# An antibody interface on a DUF370 protein

The target was a DUF370 domain-containing protein from Fusobacterium. Its binding site was formed by loops, neighbouring strands and a short stretch of helix.

Target sequence: MYLYLEDDLVIPSSQVILIIDYIHFKNPENASVFSNKEIKNLALGIERSVVVTDRKIYLTGYTTQALFRRAKEFFSIVGGI

Starting antibody Fv: VH: QVQLQESGPGLVKPSETLSLTCTVSGFSIIGYYFHWVRQAPGKGLEWLGVINGEGATNYNTPFTSRLTISVDTSKNQFSLKLSSVTAADTAVYYCARSEWFALAHWGQGTLVTVSS VL: EIVLTQSPDFQSVTPKEKVTITCRASQSIGSSLHWYQQKPDQSPKLLIKHASTLESGIPSRFSGSGSGTDFTLTINSLEAEDAATYYCQQYATSPPTFGQGTKLEIK

The predicted pose of the binder on its target:
Amino acid sequence: MYLYLEDDLVIPSSQVILIIDYIHFKNPENASVFSNKEIKNLALGIERSVVVTDRKIYLTGYTTQALFRRAKEFFSIVGGI
Amino acid sequence: QVQLQESGPGLVKPSETLSLTCTVSGFSIIGYYFHWVRQAPGKGLEWLGVINGEGATNYNTPFTSRLTISVDTSKNQFSLKLSSVTAADTAVYYCARSEWFALAHWGQGTLVTVSS
Amino acid sequence: EIVLTQSPDFQSVTPKEKVTITCRASQSIGSSLHWYQQKPDQSPKLLIKHASTLESGIPSRFSGSGSGTDFTLTINSLEAEDAATYYCQQYATSPPTFGQGTKLEIK
Repeated sequence: MYLYLEDDLVIPSSQVILIIDYIHFKNPENASVFSNKEIKNLALGIERSVVVTDRKIYLTGYTTQALFRRAKEFFSIVGGI
Repeated sequence: QVQLQESGPGLVKPSETLSLTCTVSGFSIIGYYFHWVRQAPGKGLEWLGVINGEGATNYNTPFTSRLTISVDTSKNQFSLKLSSVTAADTAVYYCARSEWFALAHWGQGTLVTVSS
Repeated sequence: EIVLTQSPDFQSVTPKEKVTITCRASQSIGSSLHWYQQKPDQSPKLLIKHASTLESGIPSRFSGSGSGTDFTLTINSLEAEDAATYYCQQYATSPPTFGQGTKLEIK
């Protein structure tokens, strides 16, 4: 199972720890969740959600709902291609 | 194959609104990031703003009061409106698709001249 | 806003020689820098992503290096078709910004 993130970036779902709204990334009470990981900002200036993996944190301009919708759509497109 | 094409008037009068459309073909715009970048004659590249397929935008600071970028997913298009133009807004305007803010796909560009 | 300053502004170069173009950021940007080539009357073309990753379809004579504030684009054996203006672009902070450009001409 793969999570289609954006910009043709796909991540094995087994690597995904957490998918949350960007507001929680800005909350300093959550800082320990994000420490010691490389931050990859895909959405400079329009961040909406955060995908946390073992080694990396992805900031994306798409909502968690959009990511899950595109995950379902991605599997259909890959199968049809 | 990804193709982007700018369209709109090549001549705009001072104080009026510059309006451009980028038509995207070869794929759906959902899931990607699209930019407007301009280049005044003989000058460098200037980033104007970004939009995603859900309509979220961010604009370069000098343009926040004059610039609107919008998306029409049913037409697979995104557009730019820049109000209150002056001669300083004369430039070639490019639309582009990014991956990691790397602008890998560009339209051919369209010259917009602001003149009486 | 992060200012990118390129050196040189202009360089006249001989084919087959090695050419080096630099880009300096006003603050550390890690490896968040891209390089573009723009030939006269053409759209910019992406060359190098993330400071050092060669874009698909770009000749291997192009390479990028650097991190932090100092970055380099290298053309190891210049070809006549490499006459163009080269731009660096940062994506570490919003707004993304471009360097002022480096124009290469062939002698």

All structures and binding outcomes here were predicted by computation, and none came from an experiment. Residues are numbered sequentially along each chain, without an antibody numbering scheme.

In the starting model, heavy CDR-H1 faced the target's acidic E6, D7 and D8, while CDR-H2 lay against target I46 and Y62 and reached the helix at R69. CDR-H3 covered target L42 to L44, and the light chain touched L44. Each candidate was made from, and compared with, the best design so far, called the parent.

## The acidic patch and the L42 loop

The first candidate combined heavy N52->W, T57->S and W100->Y, and its predicted affinity was essentially unchanged. Heavy W52 reached target E6 but gave up the asparagine's hydrogen bond to the G61 backbone. Heavy Y100 still lay against target K40 and L42, losing Y58 and gaining a backbone hydrogen bond to D7. Heavy position 57 stayed peripheral. The parent was retained.

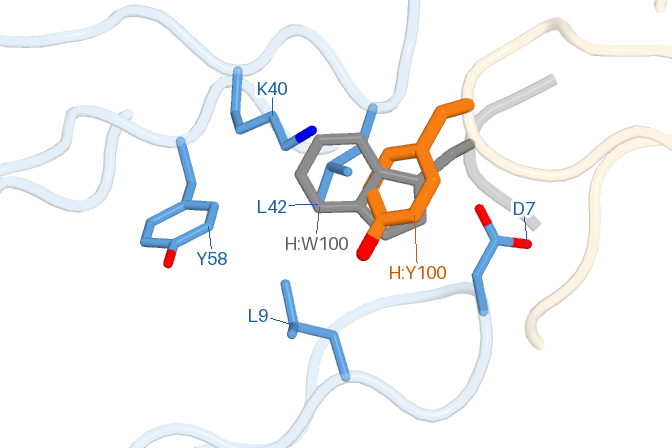
Heavy W100->Y near target D7, K40, L42 and Y58, with the old side chain gray, the new one orange and target residues blue. These views use one predicted model apiece and draw its polar contacts as dashes; the text counts only contacts that most of the models share.

Heavy Y32->R and F101->Y, together with light E55->D, were expected neither to help nor to hurt, and were set aside. Despite its charge, heavy R32 formed no salt bridge, and it lost the tyrosine's contacts with target D8. Heavy Y101 exchanged packing against target L42 and A43 for a hydrogen bond to the L44 backbone. Light position 55 made no lasting contact in either form.

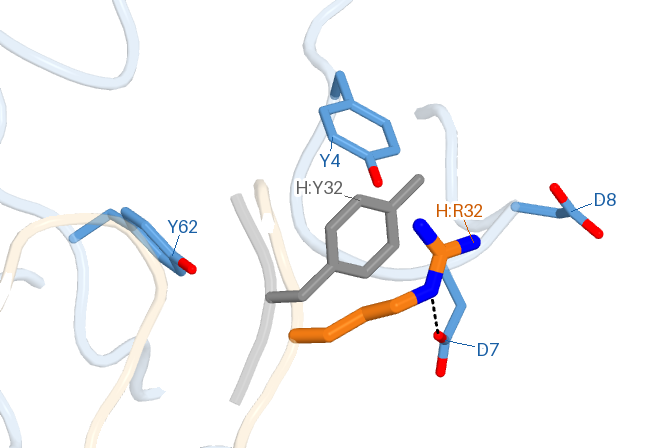
Heavy Y32->R beside target D7, D8 and Y62.

With heavy Y33->Q, predicted affinity rose sharply, and this candidate became the parent. The tyrosine had touched target E6, D7, A43, I46, G61 and Y62. Glutamine kept I46 and hydrogen-bonded to the L42 backbone, while nearby heavy residues lost contacts with target Y62. These losses did not explain the gain, but the ring may have crowded a space better suited to a slimmer, flexible amide.

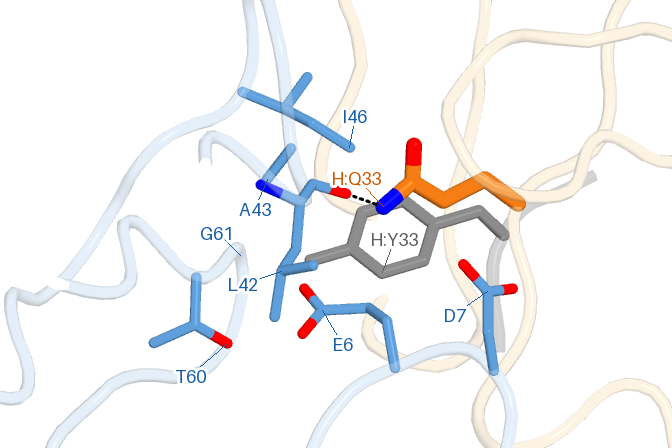
Heavy Y33->Q among target E6, L42, I46 and G61.

Heavy F101->N was predicted to bind better and was carried forward. Phenylalanine had rested on target L42, A43 and L44, whereas asparagine hydrogen-bonded to the N41 backbone. Heavy Q33 also gained contact with target A43. Despite its leucines, this loop apparently favored a small polar partner for its main chain.

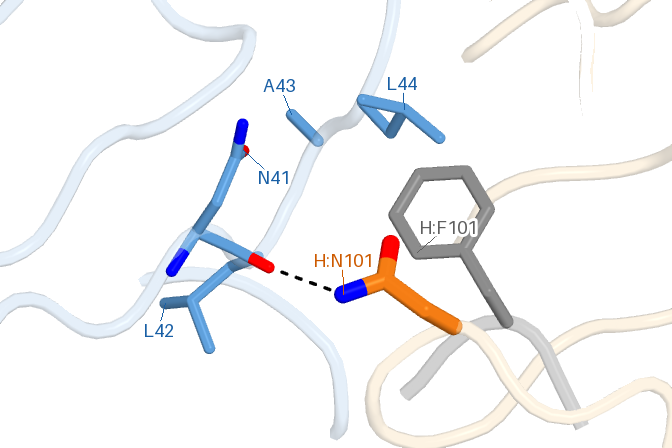
Heavy F101->N beside target N41 to L44.

## The helix and the region around Y62

Heavy I30->D was expected to help, and it joined the parent. Isoleucine had only grazed target Y62 and R70, but aspartate formed a salt bridge with R70, a plausible source of the gain. Meanwhile, heavy E54 traded its salt bridge with target R69 for hydrogen bonds to T63.

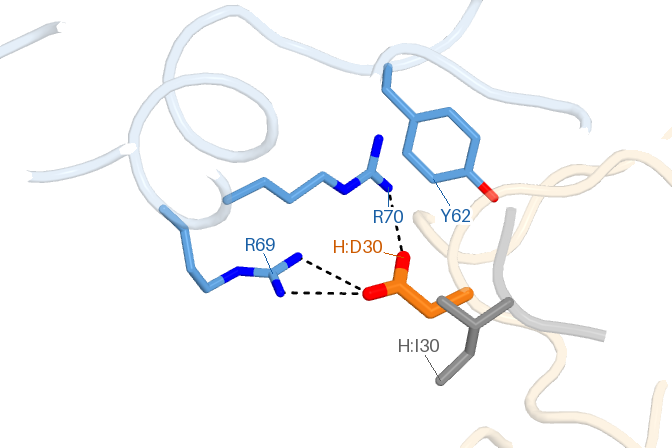
Heavy I30->D near target Y62, R69 and R70.

When heavy Y32->M was combined with light Y91->M and T93->L, predicted affinity fell. Heavy M32 lost the ring's packing against target D7 and D8 and its hydrogen bond to D8. That loss may have outweighed new contacts from light M91 to target L44 and from heavy R97 to target D8, although no mutation was isolated. Light position 93 remained marginal.

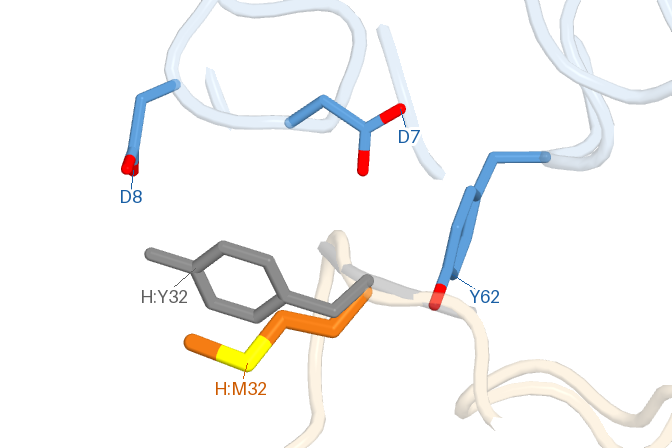
Heavy Y32->M beside target D7, D8 and Y62.

A candidate carrying heavy N52->Y and W100->A with light Y91->Q was predicted to bind far worse. It could not be placed reliably on the target, so its contacts were unknown. In the parent, heavy N52 had bonded to the target G61 backbone and heavy W100 had covered target K40 and L42, so either replacement could have been costly.

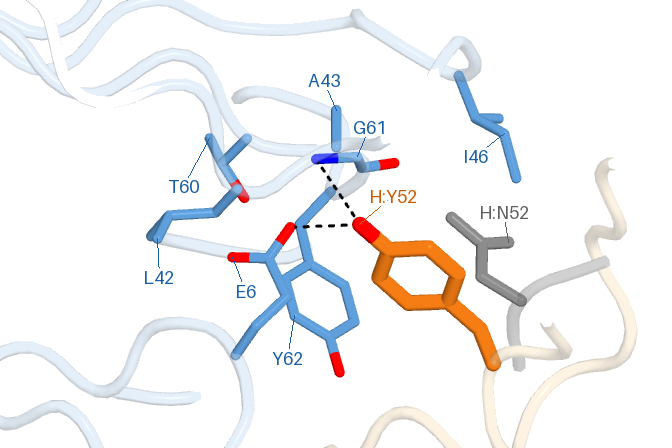
Heavy N52->Y with target E6, I46, G61 and Y62.

## CDR-H3 opposite D7 and D8

Heavy S98->K alone was expected to hurt. Where serine had scarcely reached target D7, lysine formed a salt bridge with it and a hydrogen bond to the L42 backbone. Light Y91 gained contacts with target L44, but heavy N101 lost a hydrogen bond there and heavy Q33 lost target A43. The rearrangement may have cost more than the charge pair returned.

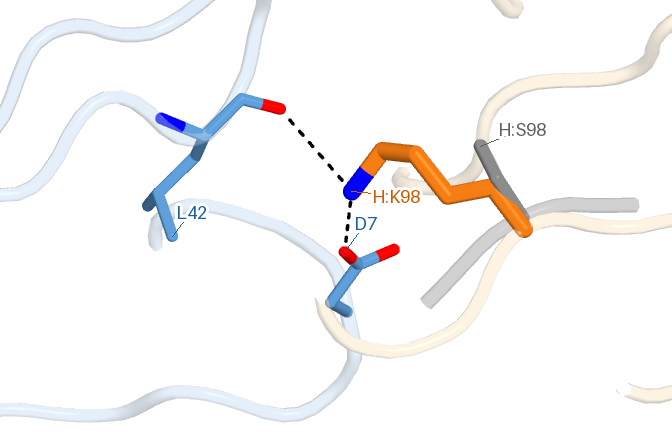
Heavy S98->K with target D7 and L42.

Heavy S98->K was then combined with heavy E99->Y and A104->D, and predicted affinity rose. All three entered the parent. The lysine made the same contacts as before, while heavy Y99 packed against target D7 and D8 and hydrogen-bonded to D8. Replacing a glutamate beside this acidic patch was a likely benefit. Heavy D104 made no stable target contact, though an indirect contribution could not be excluded. Elsewhere, heavy E54 regained its salt bridge with target R69.

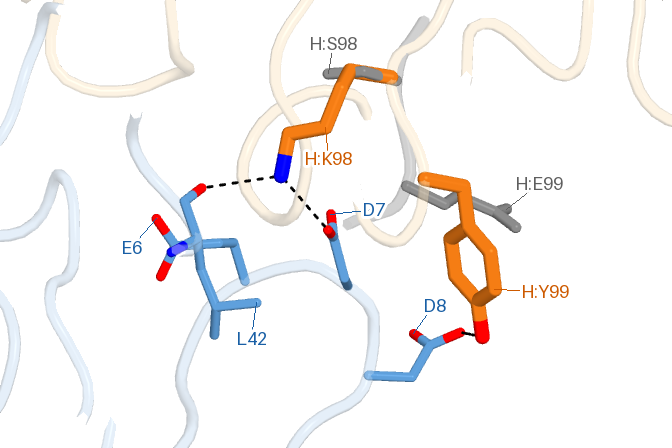
Heavy E99->Y and S98->K near target E6, D7, D8 and L42.

## The edge at L44 and G45

Light S94->N left predicted affinity about level and was not kept. Asparagine extended the serine's contact with target L44 to G45, but heavy N58 lost its hydrogen bond to the G45 backbone, perhaps an even exchange.

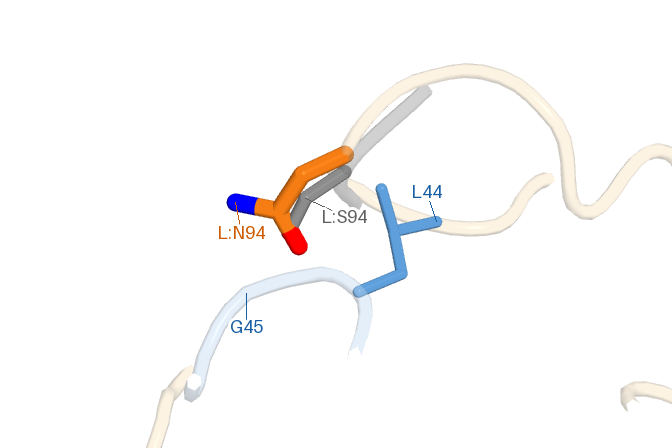
Light S94->N beside target L44 and G45.

The heavy N58->H candidate was predicted to bind much like the parent, which stayed in place. Histidine still lay against target G45 but did not bond to its backbone, suggesting that this bond contributed little.

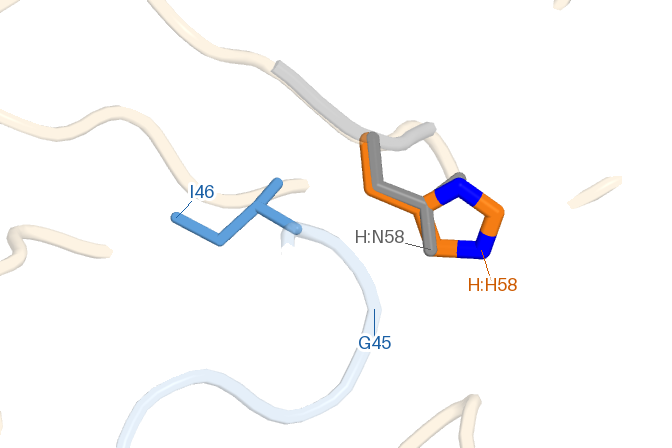
Heavy N58->H near target G45 and I46.

Together, heavy N101->I and light Y91->N and A92->V lowered predicted affinity. Heavy I101 lost the hydrogen bond to the target N41 backbone, which its hydrocarbon side chain could not make. Light N91 only brushed target L44, where tyrosine had packed, and light position 92 remained peripheral. Either loss could have accounted for the decline.

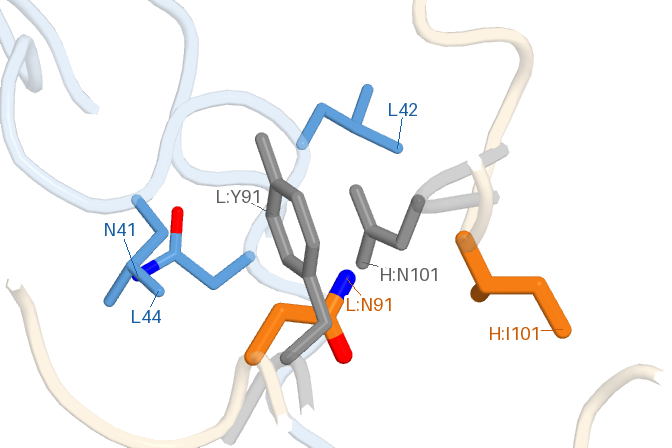
Heavy I101 and light N91, from N101->I and Y91->N, near target N41, L42 and L44.

## The CDR-H2 and CDR-H3 surfaces

Heavy Y99->K was predicted to bind worse. Lysine still touched target D7 and D8 and replaced the hydrogen bond to D8 with a salt bridge, while heavy E54 lost target A66 and R69. A rigid, neutral ring may have suited this position better than a flexible charge that was costly to remove from water.

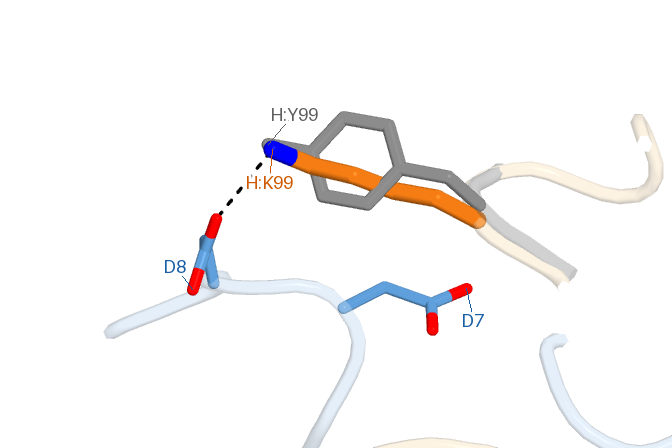
Heavy Y99->K beside target D7 and D8.

With heavy N52->Y, A56->R and N101->P, predicted affinity fell steeply. Heavy Y52 bonded to target E6 instead of the G61 backbone. Heavy R56 replaced a small contact on target I46 with a positive charge close to R48, and heavy P101 lost the bond to target N41. Repulsion and lost backbone bonds probably both contributed.

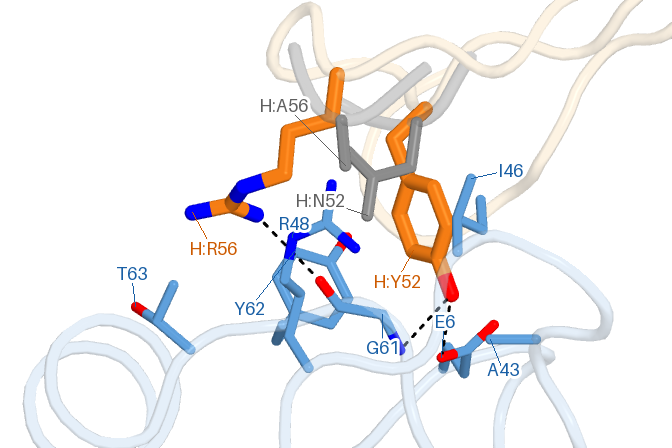
Heavy N52->Y and A56->R among target E6, I46, R48 and G61.

The combination of heavy E54->D and N58->D with light Y91->F was expected to hurt. The shorter heavy D54 paired with target R48 and T63 and no longer reached A66 or R69. Heavy D58 lost the bond to target G45, while light F91 preserved packing on L44. Since histidine had shed that same bond harmlessly, lost reach to the helix was a reasonable, though unproven, explanation.

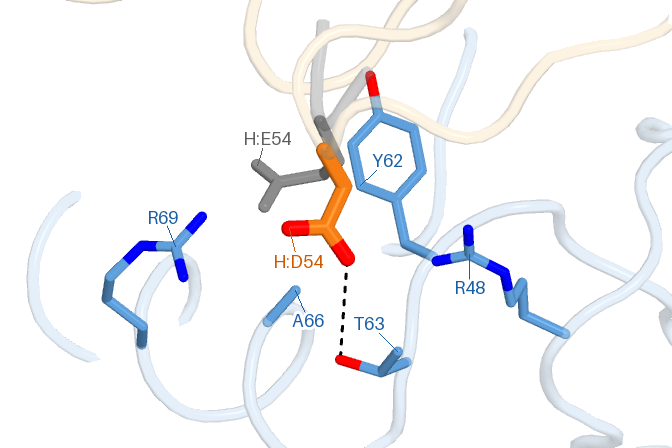
Heavy E54->D near target R48, T63, A66 and R69.

Heavy N58->T made no appreciable difference to predicted affinity and was not adopted. Threonine, also small and polar, reproduced both the packing on target G45 and the hydrogen bond to its backbone.

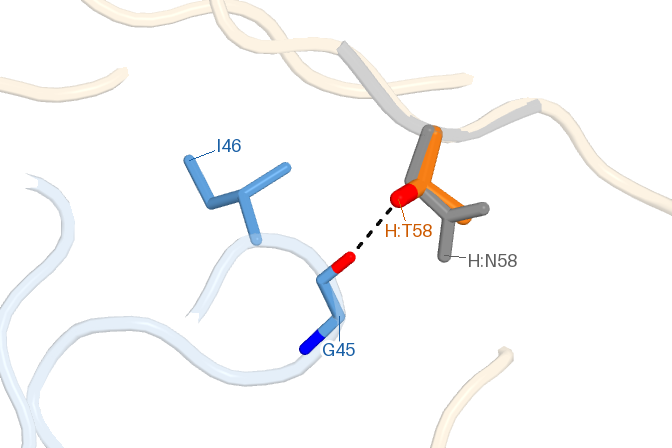
Heavy N58->T beside target G45 and I46.

After heavy W100->S, predicted affinity fell. Serine kept the hydrogen bond from its own backbone to target D7, but lost the tryptophan's bond to the D7 backbone and its packing across D7, L9 and L42. This surface appeared to need a broad side chain.

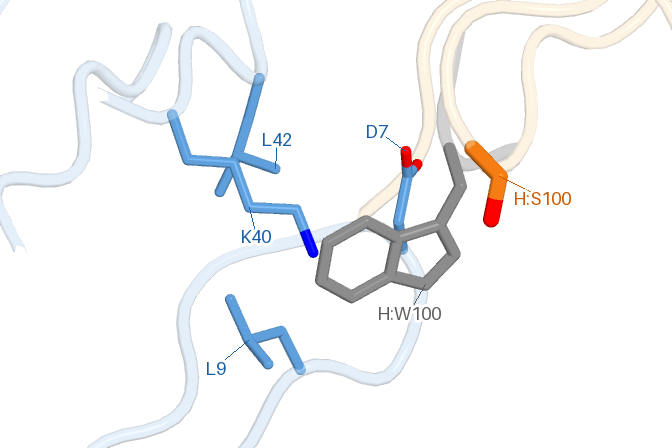
Heavy W100->S among target D7, L9, K40 and L42.

## The interface as a whole

The best design carried heavy I30->D, Y33->Q, S98->K, E99->Y, F101->N and A104->D. It was predicted to bind far better than the start, and its interface was modelled with confidence.

Final sequence: VH: QVQLQESGPGLVKPSETLSLTCTVSGFSIDGYQFHWVRQAPGKGLEWLGVINGEGATNYNTPFTSRLTISVDTSKNQFSLKLSSVTAADTAVYYCARKYWNALDHWGQGTLVTVSS VL: EIVLTQSPDFQSVTPKEKVTITCRASQSIGSSLHWYQQKPDQSPKLLIKHASTLESGIPSRFSGSGSGTDFTLTINSLEAEDAATYYCQQYATSPPTFGQGTKLEIK

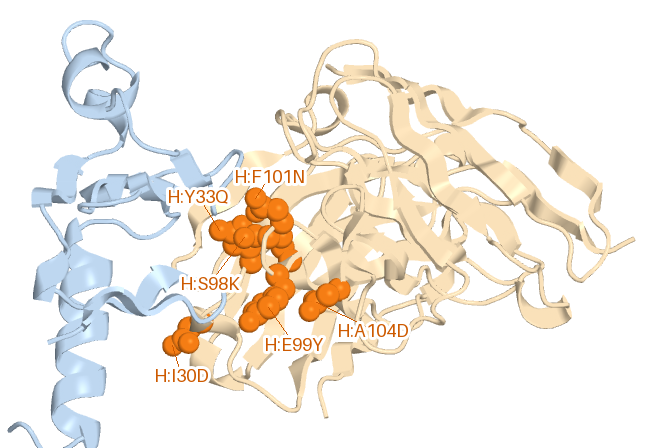
The final complex, with the target pale blue, the binder pale orange and side chains that differ from the start as orange spheres.

The predictions favored amides at heavy 33 and 101, bonded to the target backbone at L42 and N41, and an acid at heavy 30 opposite target R70. They also favored aromatic packing around target D7, with tryptophan at heavy 100, tyrosine at heavy 99 and, less certainly, tyrosine at heavy 32. Heavy N52, E54 and A56 and light Y91 seemed worth retaining, although they were varied only in combinations. Heavy 58 and light 94 tolerated the polar replacements tried singly.

The predictions argued against tyrosine at heavy 33, a small residue at heavy 100 and, tentatively, positive charge beside target R48. Nor did the acidic patch simply reward positive charge: lysine was disfavored at heavy 99, and at heavy 98 it was part of an improvement only alongside heavy Y99 and D104.